User: The target is a nucleotidyltransferase from Cyanophyceae.

Target sequence: MRDYTERLKDIQEAITDIEKYAVRGEKAFFENELIQVWIIHHLQIIGEASSTIPESFTRLHSEIPWQDMKDFRNLVVHEYFRVNLDTVWSITQEEIPDLKQKINQILL

Starting minibinder sequence: QEEEEEEEEEEDEEELMEFLAEEIPEMARRLKSAAKSGSMSPEEFISQAFFLLRLRRLLEEAERRLQ

A model of the two together, with the target as the first chain:
């Protein structure tokens, strides 16, 4: 099994976990700190997995925002206090569905 | 119907609490290991330590709500 396949599966699983509580809606996200930390944690997992995928693979799939995912993980790791909840929610609604589709296509 | 919504919310909270109960010790172990080895920058350590403290507070608050 190629090294990147397990990382792509890690991303796929984290997306599923994000969706589980993102589907509760915008109000639930902003009012429930448990959902907030759940989603932030799984976004961090996505960024960590992205950082370990070889460049030989990521160059072939420039449609996926590898650097943005790494950057978000770095924000959480180094500057947790600056994590903006509006940005987190926007990522779950605007970026995650597109990423899900692209990851699923690769893992066919 | 009101009882069903309360039960669903309690199940969600229990799952999220189980997540925290599992993640908190793992995160604490990673921080302890990094402190011994010096493998983590001070900035990263401080950021993650505050995140860990938030997770602990949230778990304690959630436990009070369910008990």
């Amino acid at each position: 099994m190629r090294d990147y396949t397990e990382r792509l599966k890690d991303i796929q699983e984290a997306i599923t976990d994000i969706e589980k509580y993102a589907v509760r809606g915008e109000k639930a996200f902003f009012e429930n700190e448990l959902i907030q930390v759940w989603i932030i944690h799984h976004l961090q997992i996505i960024g960590e997995a992205s950082s370990t995928i070889p460049e030989s693979f990521t160059r072939l799939h420039s449609e996926i925002p590898w650097q943005d995912m790494k950057d978000f993980r770095n924000l959480v790791v180094h500057e947790y206090f600056r994590v903006n909840l509006d940005t987190v929610w926007s990522i779950t609604q605007e970026e995650i569905p597109d990423l899900k589709q692209k990851i699923n296509q690769i893992l066919l | 119907q009101e009882e069903e919504e309360e039960e669903e919310e309690e199940e969600d909270e229990e799952e999220l609490m189980e997540f925290l109960a599992e993640e908190i010790p793992e995160m604490a172990r990673r921080l302890k290991s990094a402190a011994k080895s010096g493998s983590m920058s001070p900035e990263e350590f401080i950021s993650q330590a505050f995140f860990l403290l938030r997770l602990r507070r949230l778990l304690e608050e959630a436990e009070r709500r369910l008990q």

Reply: All structures and outcomes here are computed predictions, plausible but unconfirmed by measurement.

User: With the starting binder as the reference, what does changing its glutamate 23 to phenylalanine do?

Reply: Computed binding goes down. Glu23, in the binder's first helix, rests against the target's His41, while the new ring meets target Val37 and Tyr80 instead. Leaving His41 may cost more than those contacts return.

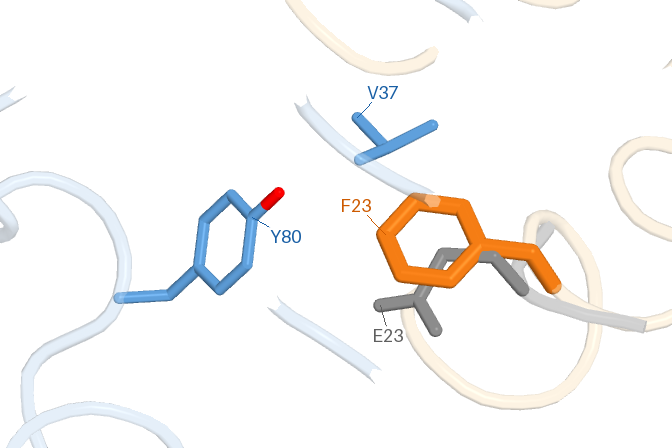
Glutamate 23 to phenylalanine near target Val37 and Tyr80, with the old side chain gray, the new one orange and target residues blue. Here and below, any dashes link polar atoms that lie close in one sampled model; the text counts only contacts that most of the models share.

User: What about glutamate 13 to valine with phenylalanine 19 to tyrosine?

Reply: A large predicted loss. In the reference's first helix, Glu13 touches target Leu34, and Phe19 lies against target Trp38 and His41. The new design cannot be placed confidently, so contacts do not explain the loss.

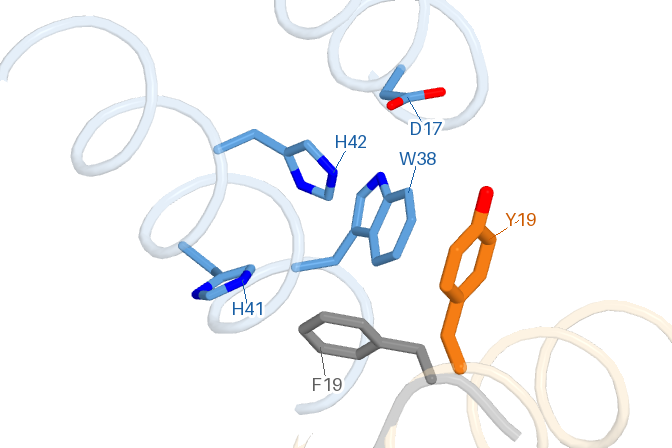
Phenylalanine 19 to tyrosine, with target Asp17, Trp38, His41 and His42.

User: And glutamate 43 to lysine with arginine 54 to proline, in the second helix?

Reply: This falls far behind in the prediction, with no reliable pose. Lysine could relieve repulsion from target Glu79, but proline cannot reproduce Arg54's salt bridge to target Glu33 or its hydrogen bonds to target Gln36 and Tyr80. It may also disrupt the helix.

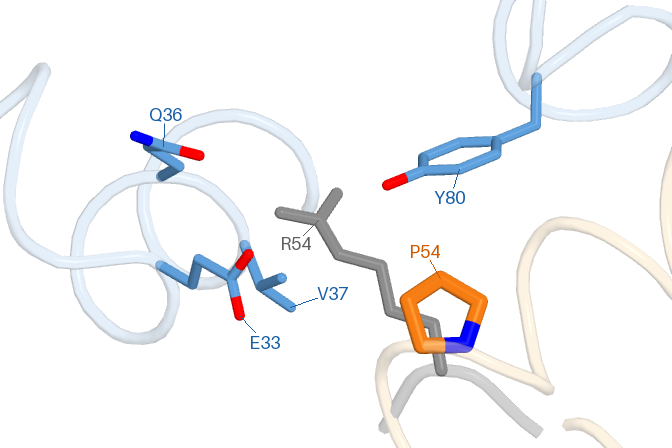
Arginine 54 to proline, with target Glu33, Gln36, Val37 and Tyr80.

User: How does serine 47 to asparagine fare?

Reply: Computed binding drops sharply. Both residues hydrogen-bond from the second helix to the target backbone at Val76, Val77 and Tyr80. The larger asparagine touches more of that stretch, while binder Phe51 loses target Val37. The helix may shift, though the contacts hardly explain so large a drop.

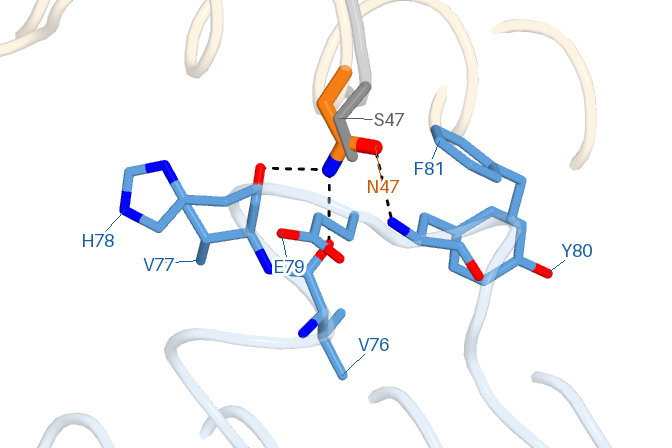
Serine 47 to asparagine beside target Val76 through Phe81.

User: What of phenylalanine 19 to tyrosine with glutamine 48 to asparagine?

Reply: The predicted loss is large, and the pose is uncertain. Tyrosine adds a hydroxyl near target Trp38 and His41, and asparagine may be too short to keep Gln48's hydrogen bond to the target's Val76 backbone. Either could be responsible.

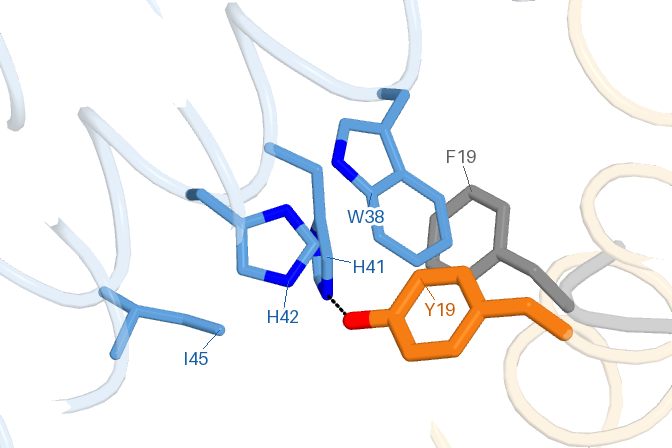
Phenylalanine 19 to tyrosine, with target Trp38, His41, His42 and Ile45.

User: And glutamate 43 to aspartate with glutamate 44 to arginine?

Reply: Computed binding goes far down. In the reference, Glu43 sits near the like-charged target Glu79, and Glu44 leans on target Val77 and His78. The pair shortens one acid and reverses the other's charge, but no dependable pose shows which matters.

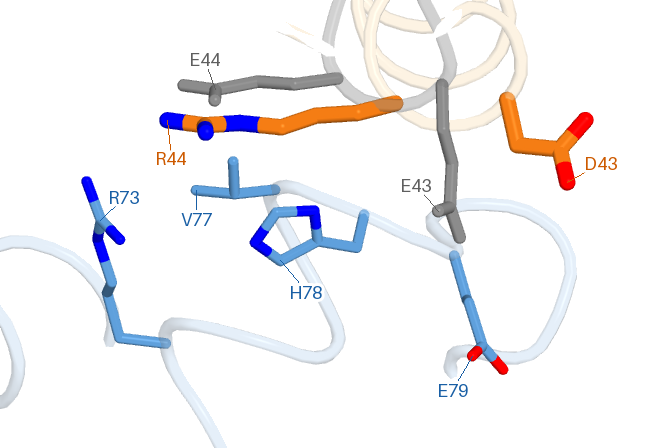
Glutamate 43 to aspartate and glutamate 44 to arginine, with target Arg73, Val77, His78 and Glu79.

User: What about glutamate 44 to lysine with phenylalanine 51 to arginine?

Reply: It comes out behind in the prediction. Binder position 44 leaves target Val77 and His78 for Phe81. Position 51 trades packing against target Val37 and Tyr80 for a salt bridge to Glu33 and a hydrogen bond to Tyr80. The new polar links apparently do not repay the lost packing.

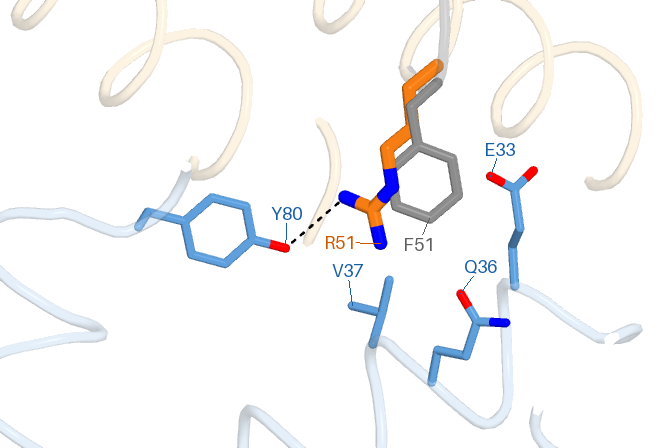
Phenylalanine 51 to arginine, with target Glu33, Gln36, Val37 and Tyr80.

User: What does glutamate 23 to leucine do?

Reply: It brings a large predicted gain and becomes the reference. Leucine touches target His41 just as glutamate does, so the benefit probably comes from covering it without burying a charge. Being nonpolar seems insufficient, since phenylalanine here loses His41 and falls behind.

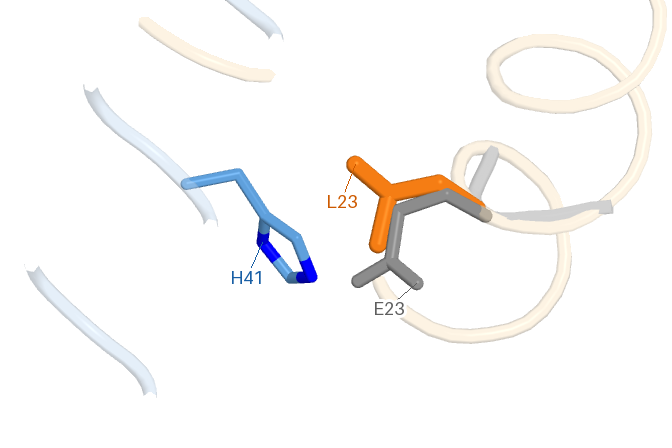
Glutamate 23 to leucine beside target His41.

User: With Leu23 carried forward, what about arginine 54 to aspartate and leucine 58 to isoleucine?

Reply: Computed binding goes up, and both join the reference. Asp54 keeps the hydrogen bond and packing with target Tyr80 but gives up Glu33, Gln36 and Val37. One turn along, Ile58 adds target Leu34 to Glu33 and Val37. Binder Met17 and Leu20 also gain target Leu34 and Val37, respectively. Closer nonpolar packing may explain the gain, but neither replacement can be credited alone.

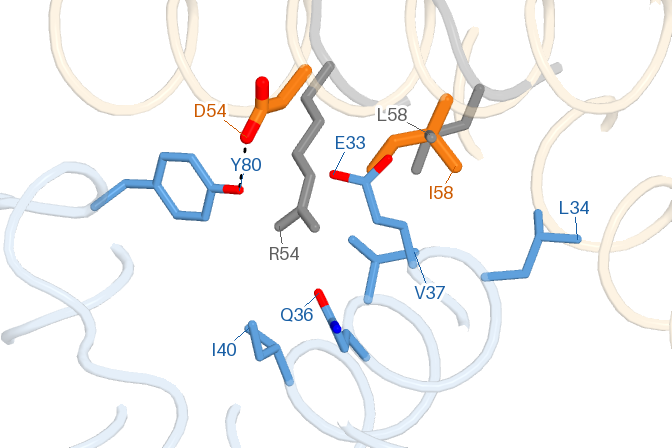
Arginine 54 to aspartate and leucine 58 to isoleucine, with target Glu33, Leu34, Val37 and Tyr80.

User: And leucine 20 to threonine?

Reply: A large predicted loss, leaving no trustworthy pose. From the first helix, Leu20 covers target Leu34 and Val37, and threonine is probably too short and polar for that greasy patch.

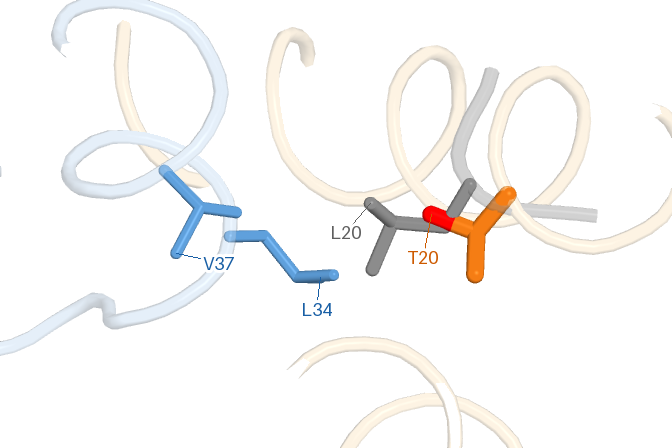
Leucine 20 to threonine, overlaid on the reference pose, with target Leu34 and Val37.

User: How about phenylalanine 51 to tyrosine?

Reply: Computed binding stays about level, so the reference keeps Phe51. Either ring lies against target Val76 and Tyr80, and the added hydroxyl finds no hydrogen bond to the target.

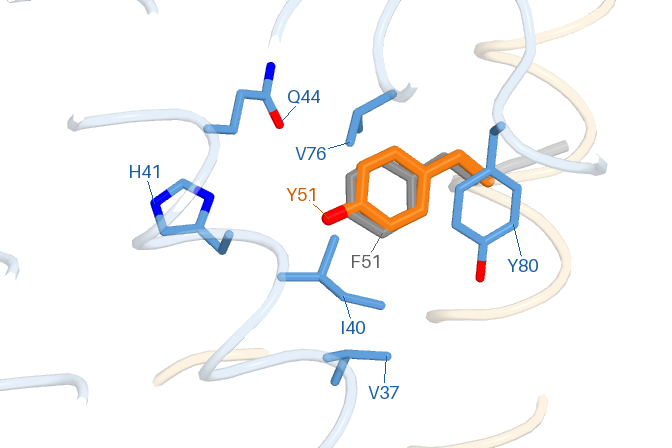
Phenylalanine 51 to tyrosine, with target residues including Val37, Val76 and Tyr80.

User: What about phenylalanine 19 to asparagine with leucine 55 to alanine?

Reply: This design trails in the prediction. Phe19 spans target Trp38, His41 and His42, whereas asparagine keeps only Trp38 and adds a hydrogen bond to Tyr21. Ala55 scarcely reaches target Val37, which Leu55 covers. Both losses of packing may contribute.

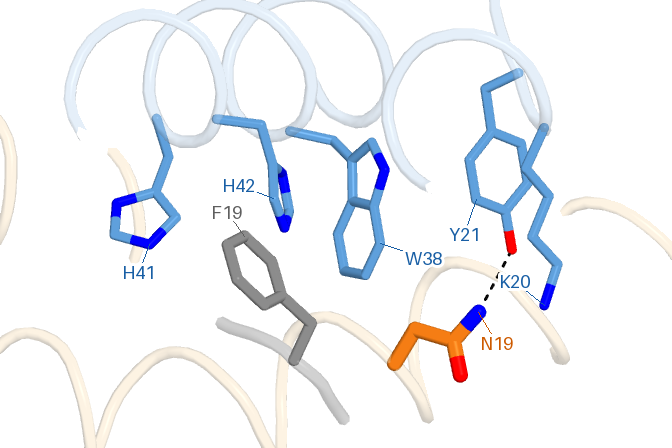
Phenylalanine 19 to asparagine, with target Tyr21, Trp38, His41 and His42.

User: And serine 47 to asparagine with phenylalanine 51 to tyrosine?

Reply: The prediction is roughly a tie, and the reference stands. Asn47 keeps serine's hydrogen bonds to the target backbone except at Glu79, and Tyr51 retains target Val76 and Tyr80. Asparagine's earlier penalty thus seems to depend on context, whether Tyr51 or the replacements carried forward.

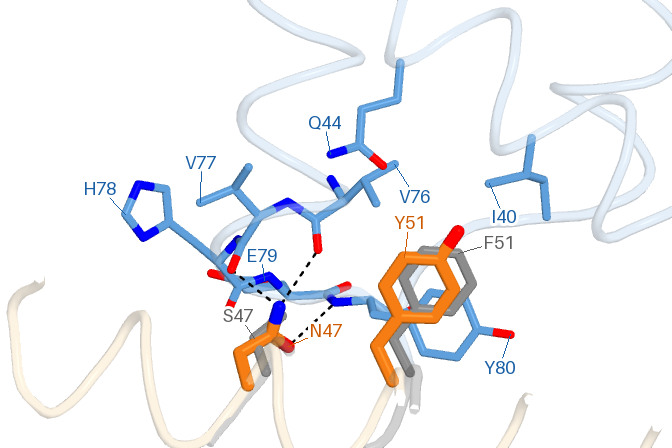
Serine 47 to asparagine and phenylalanine 51 to tyrosine, with target Val76 through Tyr80.

User: What of phenylalanine 19 to leucine with glutamine 48 to tyrosine?

Reply: Computed binding falls steeply, and the binder has no convincing placement. Leucine removes the ring facing target Trp38, His41 and His42, while bulky tyrosine may break Gln48's hydrogen bonds to the target backbone at Val76 and Val77. The effects cannot be separated.

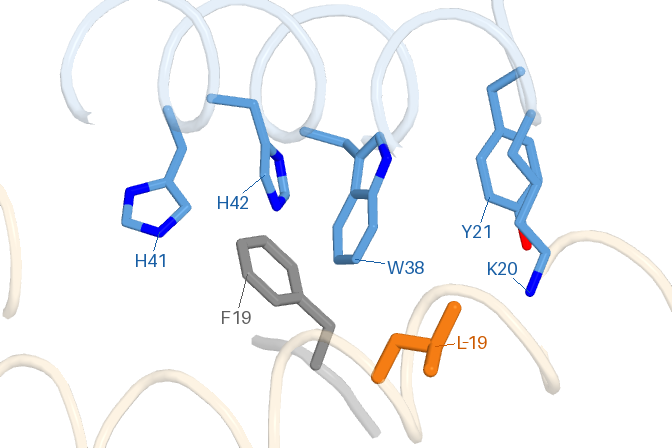
Phenylalanine 19 to leucine, with target Tyr21, Trp38, His41 and His42.

User: How does leucine 55 to phenylalanine fare?

Reply: It gives a predicted loss. The ring still meets target Val37, but binder Leu20 loses target Leu34 and Val37, suggesting that the extra bulk displaces it.

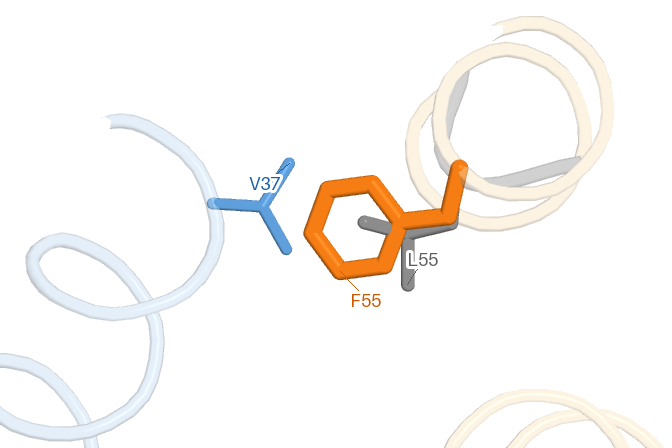
Leucine 55 to phenylalanine beside target Val37.

User: And glutamate 13 to glutamine?

Reply: Computed binding hardly moves, so Glu13 stays. The neutral amide swaps contact with target Leu34 for a hydrogen bond to target Asn32, apparently an even trade.

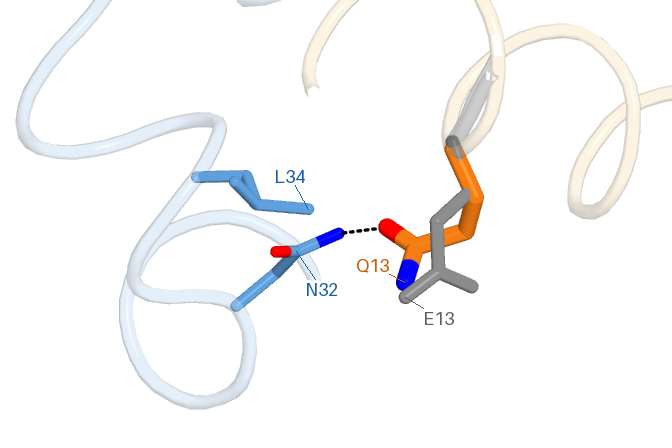
Glutamate 13 to glutamine, with target Asn32 and Leu34.

User: What about leucine 16 to tryptophan with phenylalanine 51 to asparagine?

Reply: It lands far behind in the prediction, without a reliable pose. Leu16 nestles among target Tyr21, Leu34 and Trp38, where tryptophan may not fit. Asparagine also removes the ring against target Val76 and Tyr80, so the cause is unresolved.

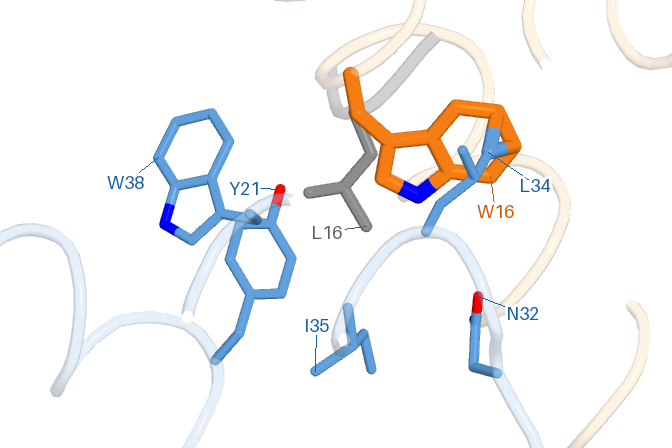
Leucine 16 to tryptophan, with target Tyr21, Leu34, Ile35 and Trp38.

User: And glutamate 13 to glutamine with phenylalanine 51 to tyrosine?

Reply: There is little predicted change, and neither is kept. Gln13 hydrogen-bonds to target Asn32 and Tyr51 rests on target Val76 and Tyr80, just as each does alone.

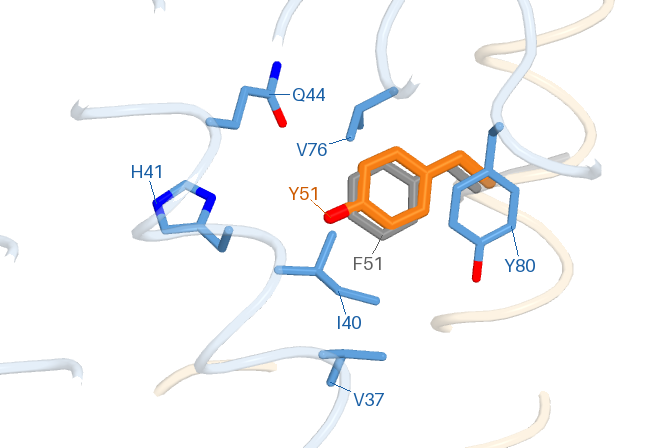
Phenylalanine 51 to tyrosine, with target residues including Ile40, Val76 and Tyr80.

User: What about phenylalanine 19 to asparagine with phenylalanine 50 to leucine?

Reply: Computed binding goes down. Asn19 keeps target Trp38 but loses His41 and His42, while binder position 50 only grazes target Tyr80 either way. That makes position 19 the likelier cause, though it is not isolated.

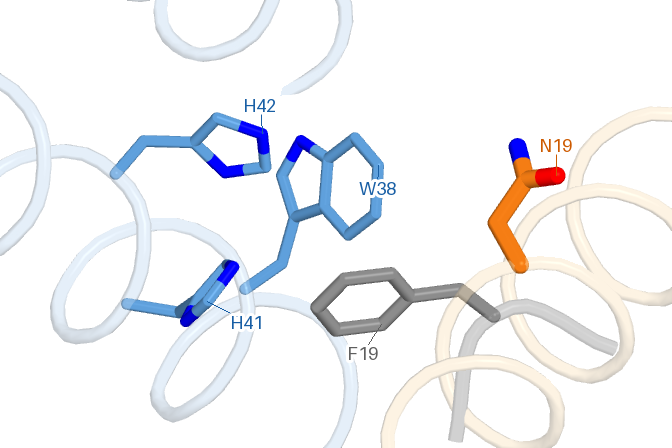
Phenylalanine 19 to asparagine, with target Trp38, His41 and His42.

User: Which design is best overall, and what does this target want?

Reply: The design combining glutamate 23 to leucine, arginine 54 to aspartate and leucine 58 to isoleucine comes out far ahead of the start in the prediction, with a confidently modelled interface.

Its sequence: QEEEEEEEEEEDEEELMEFLAELIPEMARRLKSAAKSGSMSPEEFISQAFFLLDLRRILEEAERRLQ

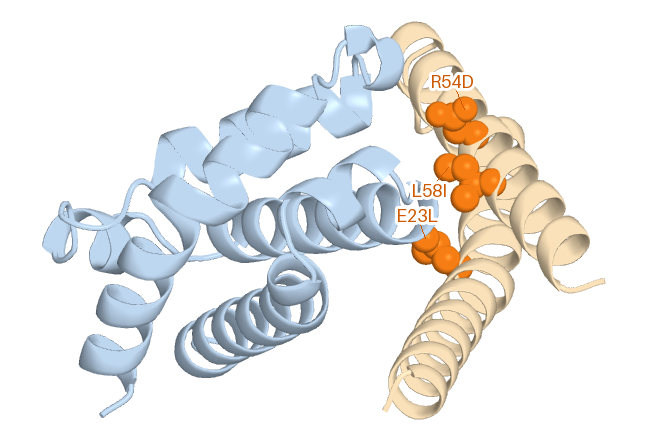
The whole complex, with the target pale blue, the binder pale orange and side chains that differ from the start as orange spheres.

The predictions favor a nonpolar face on the binder's first helix: Leu16 and Leu20 around target Leu34, Phe19 against target Trp38, His41 and His42, and Leu23 on target His41, the clearest single gain. Beside them, acidic binder residues 8, 12 and 15 pair with target Lys20 and Arg24.

On the second helix, they favor hydrogen-bonding Ser47 and Gln48 along the target backbone near Val76, phenylalanine or tyrosine at 51 against target Tyr80, and medium-sized aliphatic residues at 55 and 58 over target Val37. Asp54 and Ile58 are supported only as a pair.

They argue against phenylalanine at binder positions 23 or 55 and threonine at 20, and asparagine at 47 is risky. Less certainly, since the evidence comes from paired replacements, they discourage replacing Phe19 or Glu44, removing the ring at 51, enlarging Leu16 or putting proline at 54.